# Reshaping a minibinder against a head-tail adaptor protein

A tyrosine on a helix of the target, a head-tail adaptor protein, offers a binder a broad aromatic ring to lean against. Elsewhere, the site mixes nonpolar patches with charged side chains. All structures and binding effects described here are computed predictions, not measurements.

Target sequence: MWSDVLYLLEEIESLDELNRPHYSYKETKVYANKISVKRSEFYQAQAAGFKPEKSFEIRTIEFDEDKHTKVKYKDVTYKILRSYEVNSEITEIVLTGLNNNHEQQ

Starting binder, 63 residues in three helices and their loops: QEEFDASYEEMERIFARNPARDLRRELRNLRRMGASPEELARVTRVFFAMYRQYLRRKRRRQQ

Here is the predicted structure of the unmutated complex.
């Protein structure tokens, strides 16, 4: 049941009068299914020092892997570690926390 | 030799299409997220170890 809400975050760059970049996020609300993190994701992510924390199914047409780099879920922001287009309708995404890169404090 | 506790269906999802391209995309993303060259090398080794296990399972299922 598509009962979870996520906000897909796209970083938007704009330049001021001095050509200095400023960044903001465009949020897109999507409905999702929470799913278990697959075992295969754990092995690959752990080798790189990331911990996969959550995984979701979302609609493929709503996702652009070149634009959406983060997700907000229940007011917590996550990085998108990986995405898989399962078919033309369903894409799986794997999320990791912002502060657990390389598992350092 | 190495054995990963992942289903054949999981591995087929990863490896049945274009594993070389998918690995390159993964490594690019991990570098942007701060992975070191050593970590990227480990990811590559794990990826191919899982790929070899997938190929062994696939061959067995076709017998």
């Amino acid at each position: 049941m598509w009962s979870d809400v996520l906000y897909l975050l796209e970083e938007i760059e704009s330049l001021d009068e001095l050509n200095r970049p400023h960044y903001s996020y465009k949020e897109t609300k999507v409905y999702a299914n929470k799913i278990s993190v697959k075992r295969s994701e754990f092995y690959q992510a752990q080798a790189a020092g990331f911990k996969p924390e959550k995984s979701f199914e979302i609609r493929t047409i709503e996702f652009d892997e070149d634009k959406h780099t983060k997700v907000k879920y229940k007011d917590v922001t996550y990085k998108i570690l990986r995405s898989y287009e399962v078919n033309s309708e369903i894409t799986e995404i794997v999320l990791t926390g912002l502060n657990n890169n390389h598992e350092q404090q | 030799q190495e054995e990963f506790d992942a289903s054949y269906e999981e591995m087929e999802r990863i490896f049945a299409r274009n594993p070389a391209r998918d690995l390159r995309r993964e490594l690019r993303n991990l570098r942007r997220m701060g992975a070191s060259p050593e970590e990227l090398a480990r990811v590559t080794r794990v990826f191919f170890a899982m790929y070899r296990q997938y190929l062994r399972r696939k061959r067995r299922r076709q017998q």

Each trial makes replacements in the incumbent, the best binder so far.

## Trial 1: F4V/D5T/A35S/S36G

Binder Phe4 rests on target Tyr43, while Asp5 makes a backbone hydrogen bond with that tyrosine and a salt bridge with target Arg39. Binder Ala35 and Ser36 make little or no contact. The set is predicted to be strongly deleterious, leaving no reliable binding pose. Losing the ring or the charge may be responsible.

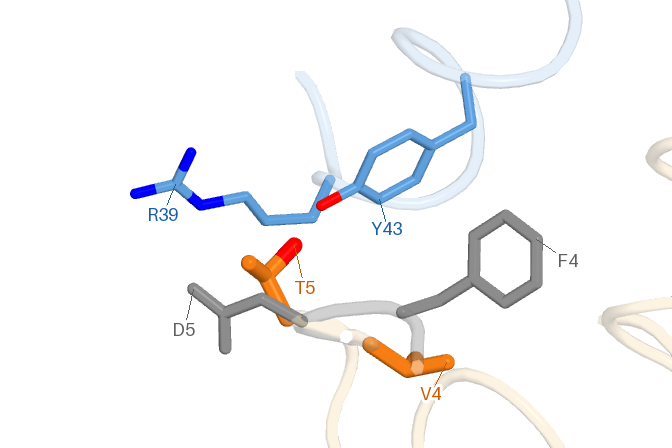
F4V and D5T, overlaid on the incumbent's pose near target Arg39 and Tyr43, with old side chains gray, new ones orange and target residues blue. Each close-up shows one of several predicted models, with close polar atoms joined by dashes; the discussion ignores those that don't recur across predictions.

## Trial 2: F47L

Phe47, in the binder's third helix, only grazes target Gln44. Leucine brings a large predicted loss, and the binder's placement becomes uncertain. Target contacts do not explain this; the ring may support the binder's own fold.

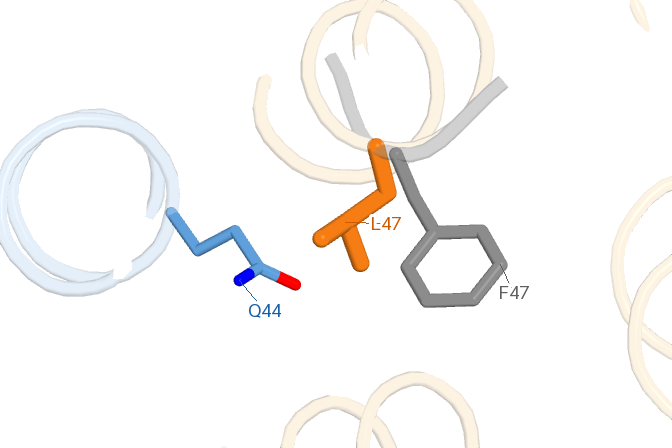
F47L, overlaid on the incumbent's pose beside target Gln44.

## Trial 3: E10W/R25N/L30V/A35Y

Binder Glu10 hydrogen-bonds to target Arg39 and Ser40, Arg25 pairs with target Glu65, Leu30 covers target Ala48 and Phe50, and Ala35 brushes target His102. The combination is expected to hurt badly. No credible complex emerges, and with polar and nonpolar contacts altered together, the cause is unresolved.

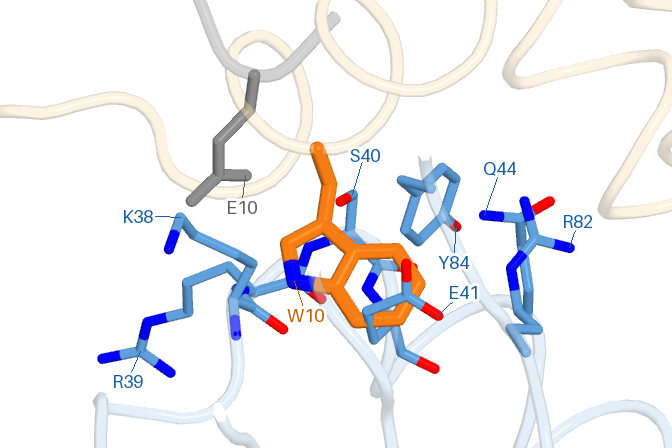
E10W, overlaid on the incumbent's pose near target Lys38, Arg39 and Ser40.

## Trial 4: A6G/E10R/S36N/E39R

Binder Ala6 skims target Arg39 and Ser40, Glu10 lies against target Lys38, Ser36 has no steady partner, and Glu39 meets target Ala48 and His102. These replacements are predicted to destabilize the complex severely, leaving its geometry uncertain. One possibility is that binder Arg10 repels the target's nearby positive charges.

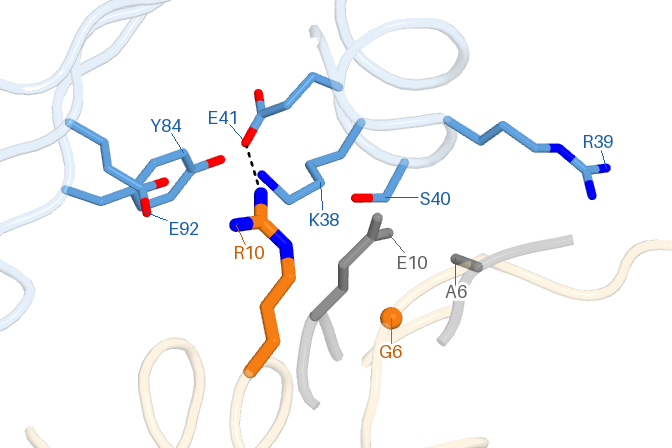
E10R and A6G near target Lys38, Arg39, Ser40 and Glu41.

## Trial 5: M33Q/E39P

Binder Met33 nestles among target Phe50, Lys79 and Leu81, and Glu39 touches target Ala48 and His102. A large predicted loss follows, without a dependable pose. Glutamine may be too polar for this patch, or proline may disturb the third helix.

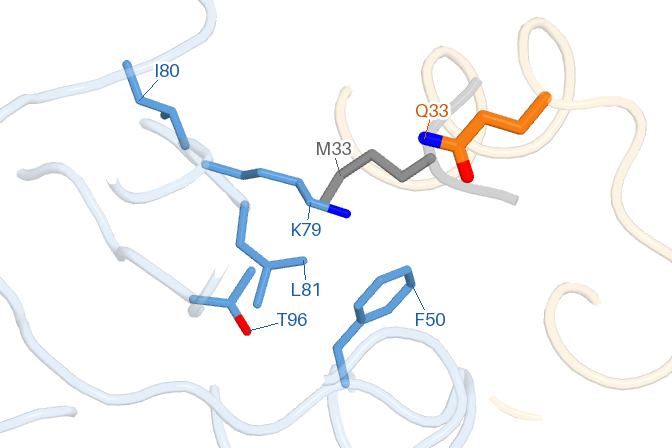
M33Q, overlaid on the incumbent's pose among target Phe50, Lys79 and Leu81.

## Trial 6: R17Y

Arg17, in a binder loop, lightly contacts target Glu85. Tyrosine is predicted to be strongly deleterious, and the binder finds no clear position. So slight a contact hardly explains the result, although longer-range charge attraction might matter in this incumbent.

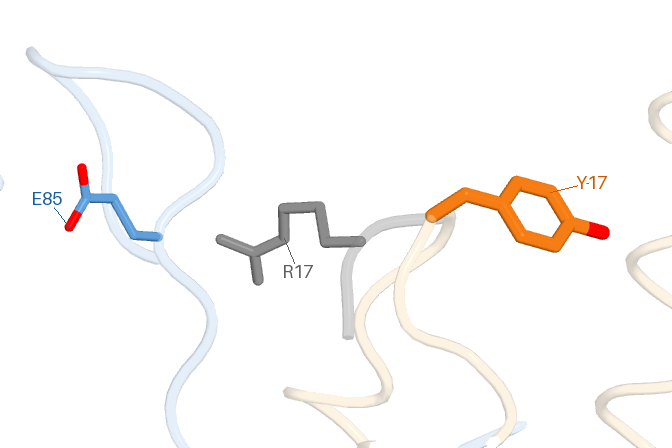
R17Y, overlaid on the incumbent's pose beside target Glu85.

## Trial 7: E10D

Binder Glu10, in the first helix, hydrogen-bonds to target Ser40 and the backbone of target Arg39 and Ser40. Aspartate is expected to hurt greatly, with no trustworthy pose. It keeps the charge but is one carbon shorter, so it may fall short of those partners as this incumbent sits.

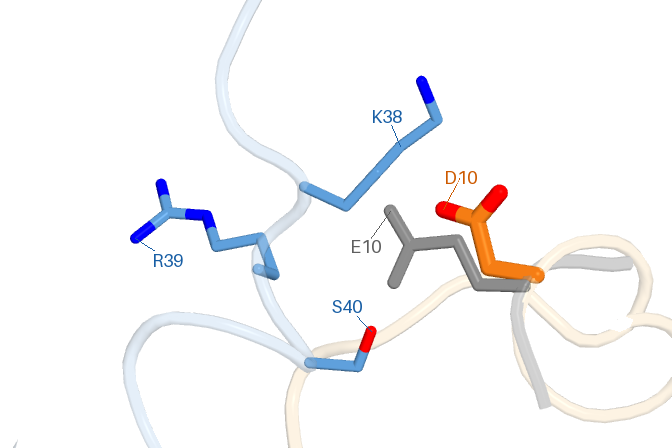
E10D, overlaid on the incumbent's pose near target Lys38, Arg39 and Ser40.

## Trial 8: R17Q/R25L

Binder Arg17 grazes target Glu85, and Arg25 forms a salt bridge with target Glu65. The predicted loss is large, and the new contacts cannot be assigned. Removing two positive charges facing acidic residues, without compensation, may be the cost.

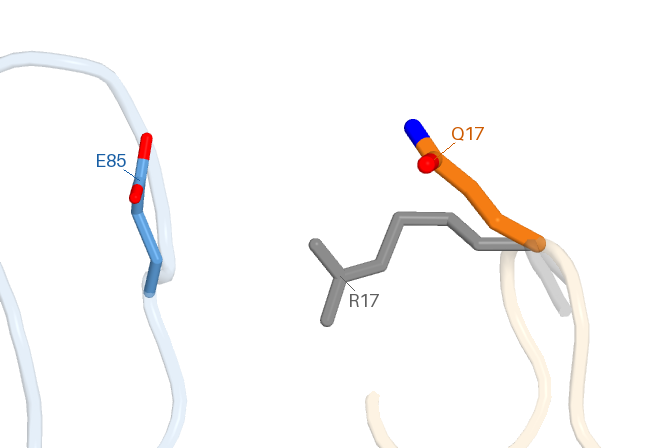
R17Q, overlaid on the incumbent's pose beside target Glu85.

## Trial 9: D5E/R25Y

Binder Asp5 engages target Arg39 and Tyr43, while Arg25 pairs with target Glu65. The replacements are predicted to destabilize the complex sharply, and no pose is convincing. A longer acid might misalign the loop, or tyrosine might fit poorly on the second helix.

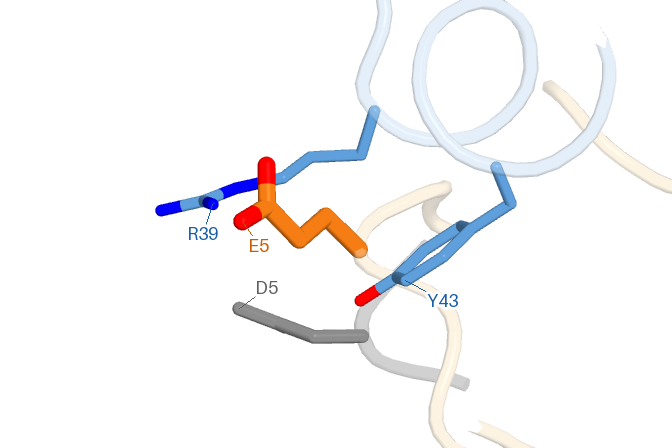
D5E, overlaid on the incumbent's pose near target Arg39 and Tyr43.

## Trial 10: F4M/R42S

Binder Phe4 leans on target Tyr43, and Arg42 hydrogen-bonds to the backbone of target Ala47. The pair is predicted to be highly deleterious, with the interface left undefined. Methionine lacks the flat ring and serine the long reach; either could matter.

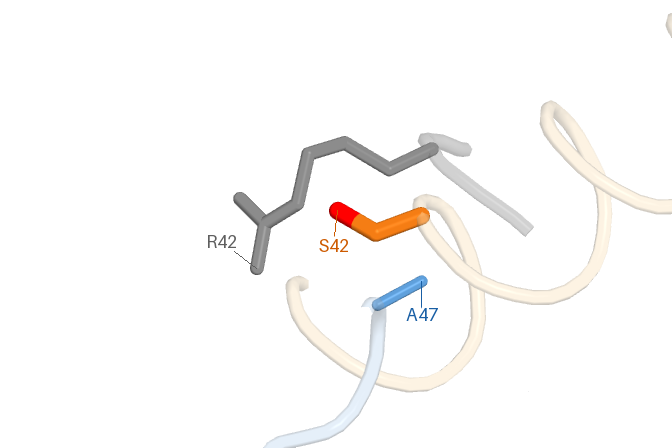
R42S beside target Ala47.

## Trial 11: F4N/I14L

Binder Phe4 contacts target Tyr43, while Ile14 just reaches target Ser40 and Tyr84. The result is a large predicted loss with no settled pose. Every replacement of Phe4 has accompanied such a loss, suggesting that its ring matters, though none was tested alone.

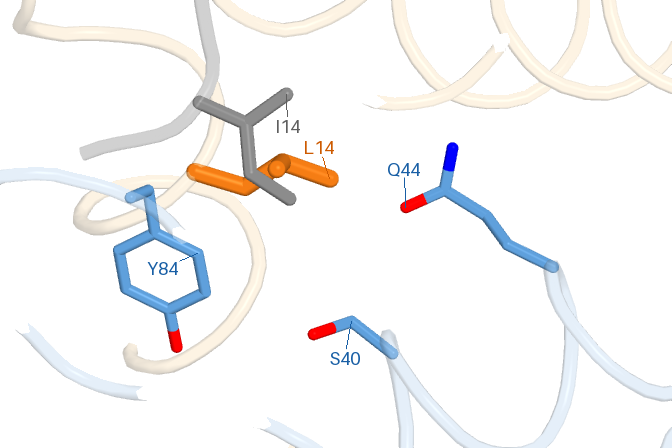
I14L near target Ser40, Gln44 and Tyr84.

## Trial 12: R25N/E26N

On the binder's second helix, Arg25 and Glu26 form salt bridges with target Glu65 and Arg82, respectively. The pair is predicted to be beneficial, and this variant becomes the incumbent.

Binder Asn25 hydrogen-bonds to target Glu65, while Asn26 keeps touching target Arg82 and hydrogen-bonds to target Gln44. Binder Arg21 takes over the bridge to Glu65, and Arg13 gains a backbone hydrogen bond with target Tyr84. The shorter amides may let the helix seat better.

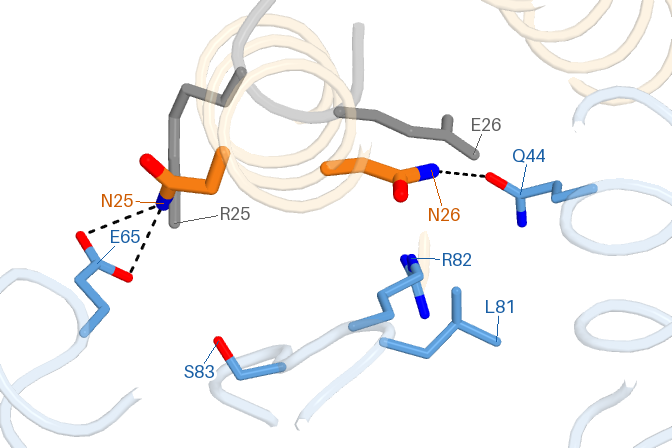
R25N and E26N near target Gln44, Glu65 and Arg82.

## Trial 13: A6K/R17H

Binder Ala6 brushes target Ser40, and Arg17 skims target Glu85, Val86 and Asn87. This is expected to hurt severely, and the pose becomes unreliable. Such faint contacts explain little, though lysine might be unwelcome near target Arg39.

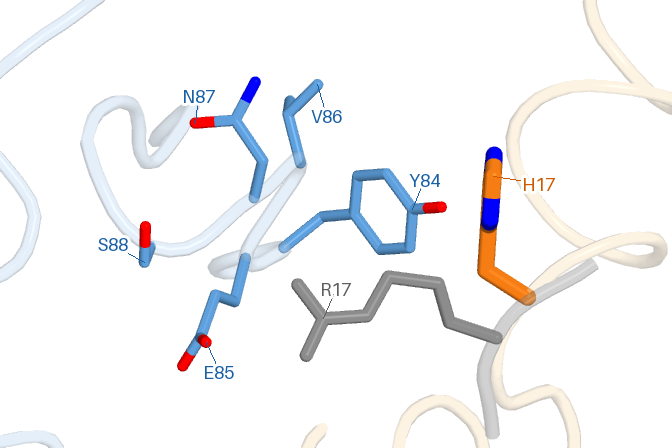
R17H near target Glu85, Val86 and Asn87.

## Trial 14: E10D

Binder Glu10 now touches target Lys38 and hydrogen-bonds to target Ser40. Aspartate gives a predicted gain and is kept.

Asp10 bonds to target Ser40 and adds the backbone of target Arg39. Binder Arg13 gains contacts with target Lys38 and Ser40 and a salt bridge to target Glu41, although binder Val46 leaves target Gln44. The same replacement brought a large predicted loss in trial 7. Only R25N/E26N separates the two backgrounds, so that pair may position the binder to suit a shorter acid.

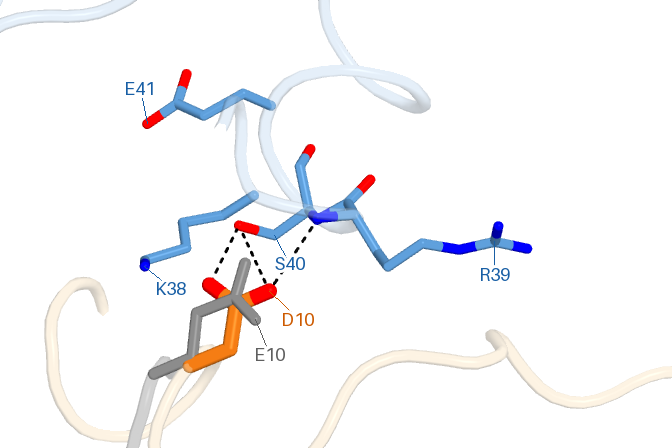
E10D near target Lys38, Arg39, Ser40 and Glu41.

## Trial 15: D22T/E39Q

Binder Asp22 pairs with target Arg82 and rests on target Tyr84, while Glu39 touches target Ala48. The replacements are predicted to stabilize the complex, and both carry forward.

Thr22 keeps the tyrosine contact but gives up the salt bridge. Gln39 hydrogen-bonds to target Glu103 and the backbone of target Ala48, and binder Ile14 settles against target Tyr84. An amide can donate hydrogen bonds where a carboxylate cannot, which may help, but neither replacement is isolated.

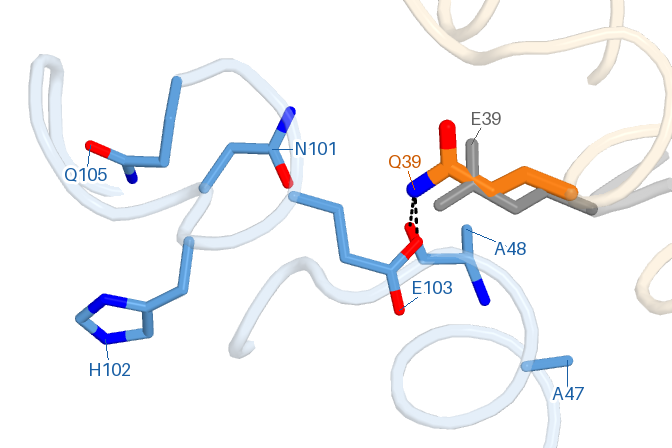
E39Q near target Ala47, Ala48 and Glu103.

## Trial 16: M11L/M33L

Binder Met11 has no steady target partner, while Met33 lies among target Phe50, Lys79 and Leu81. The pair is predicted to be neutral, so the incumbent stays. Leu11 grazes target Ser40, and Leu33 keeps methionine's partners while adding target Thr96. The patch seems to accept either nonpolar side chain.

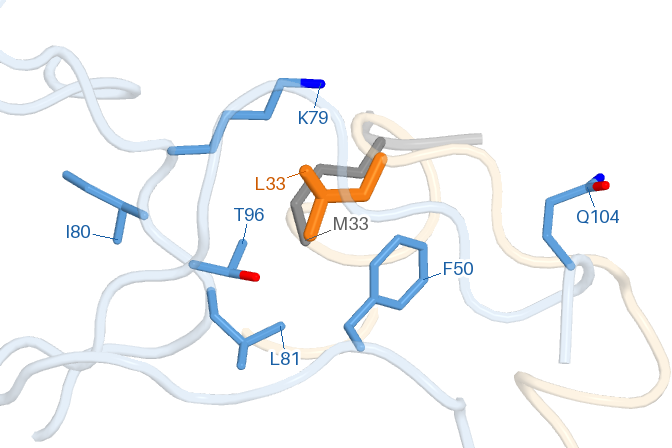
M33L among target Phe50, Lys79, Leu81 and Thr96.

## Trial 17: A6V/M11L/R17Y/M33L

Binder Ala6 touches target Ser40, and Arg17 now bridges to target Glu85 and contacts target Val86 and Asn87. Both methionines sit as before. The set is expected to help and yields a new incumbent.

Val6 spreads across target Arg39, Ser40 and Tyr43, and Tyr17 lies against target Glu85. Leu33 again adds target Thr96, while Leu11 makes no lasting contact. Since the leucine pair was predicted to be neutral, the gain probably involves Val6, Tyr17 or both. Valine's broader packing is plausible, and R17Y, a large predicted loss in trial 6, appears at least tolerated here.

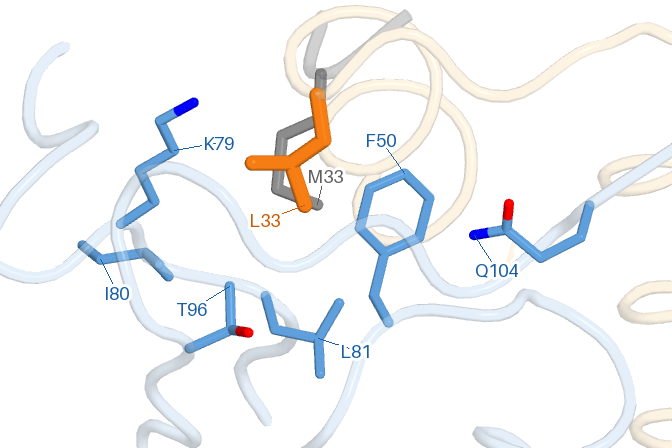
M33L beside target Phe50, Lys79, Leu81 and Thr96.

## What the target wants

The best design comes from trial 17. It carries A6V/E10D/M11L/R17Y/D22T/R25N/E26N/M33L/E39Q and shows a large predicted gain over the start, with a confidently modelled interface.

Final sequence: QEEFDVSYEDLERIFAYNPARTLRNNLRNLRRLGASPEQLARVTRVFFAMYRQYLRRKRRRQQ

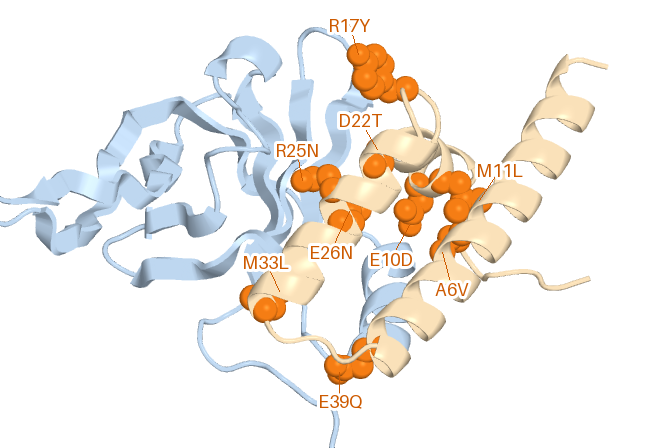
The final complex, with the target pale blue, the binder pale orange and side chains that differ from the start as orange spheres.

Around target Arg39, Ser40 and Tyr43, the predictions favor a binder with an aromatic ring at position 4, aspartates at 5 and 10, and a small nonpolar residue at 6. Binder Arg13, Arg21 and Arg28 supply salt bridges to the target's acids. Along target residues 82 to 84, the favored design uses compact, neutral polar side chains at 22, 25 and 26.

Target Phe50 is best served by nonpolar residues at binder positions 30 and 33. On the third helix, the predictions favor hydrogen-bond donors at 39 and 42, with Val43, Val46 and Met50 lining the target helix and Phe47 retained.

They disfavor leucine at binder position 47 and, on evidence from combined replacements only, loss of Phe4, positive charge at 6 or 10, a polar residue at 33 and proline at 39. The preferences at 10 and 17 depend on the rest of the binder, so a rejected replacement can merit another trial once the interface has changed.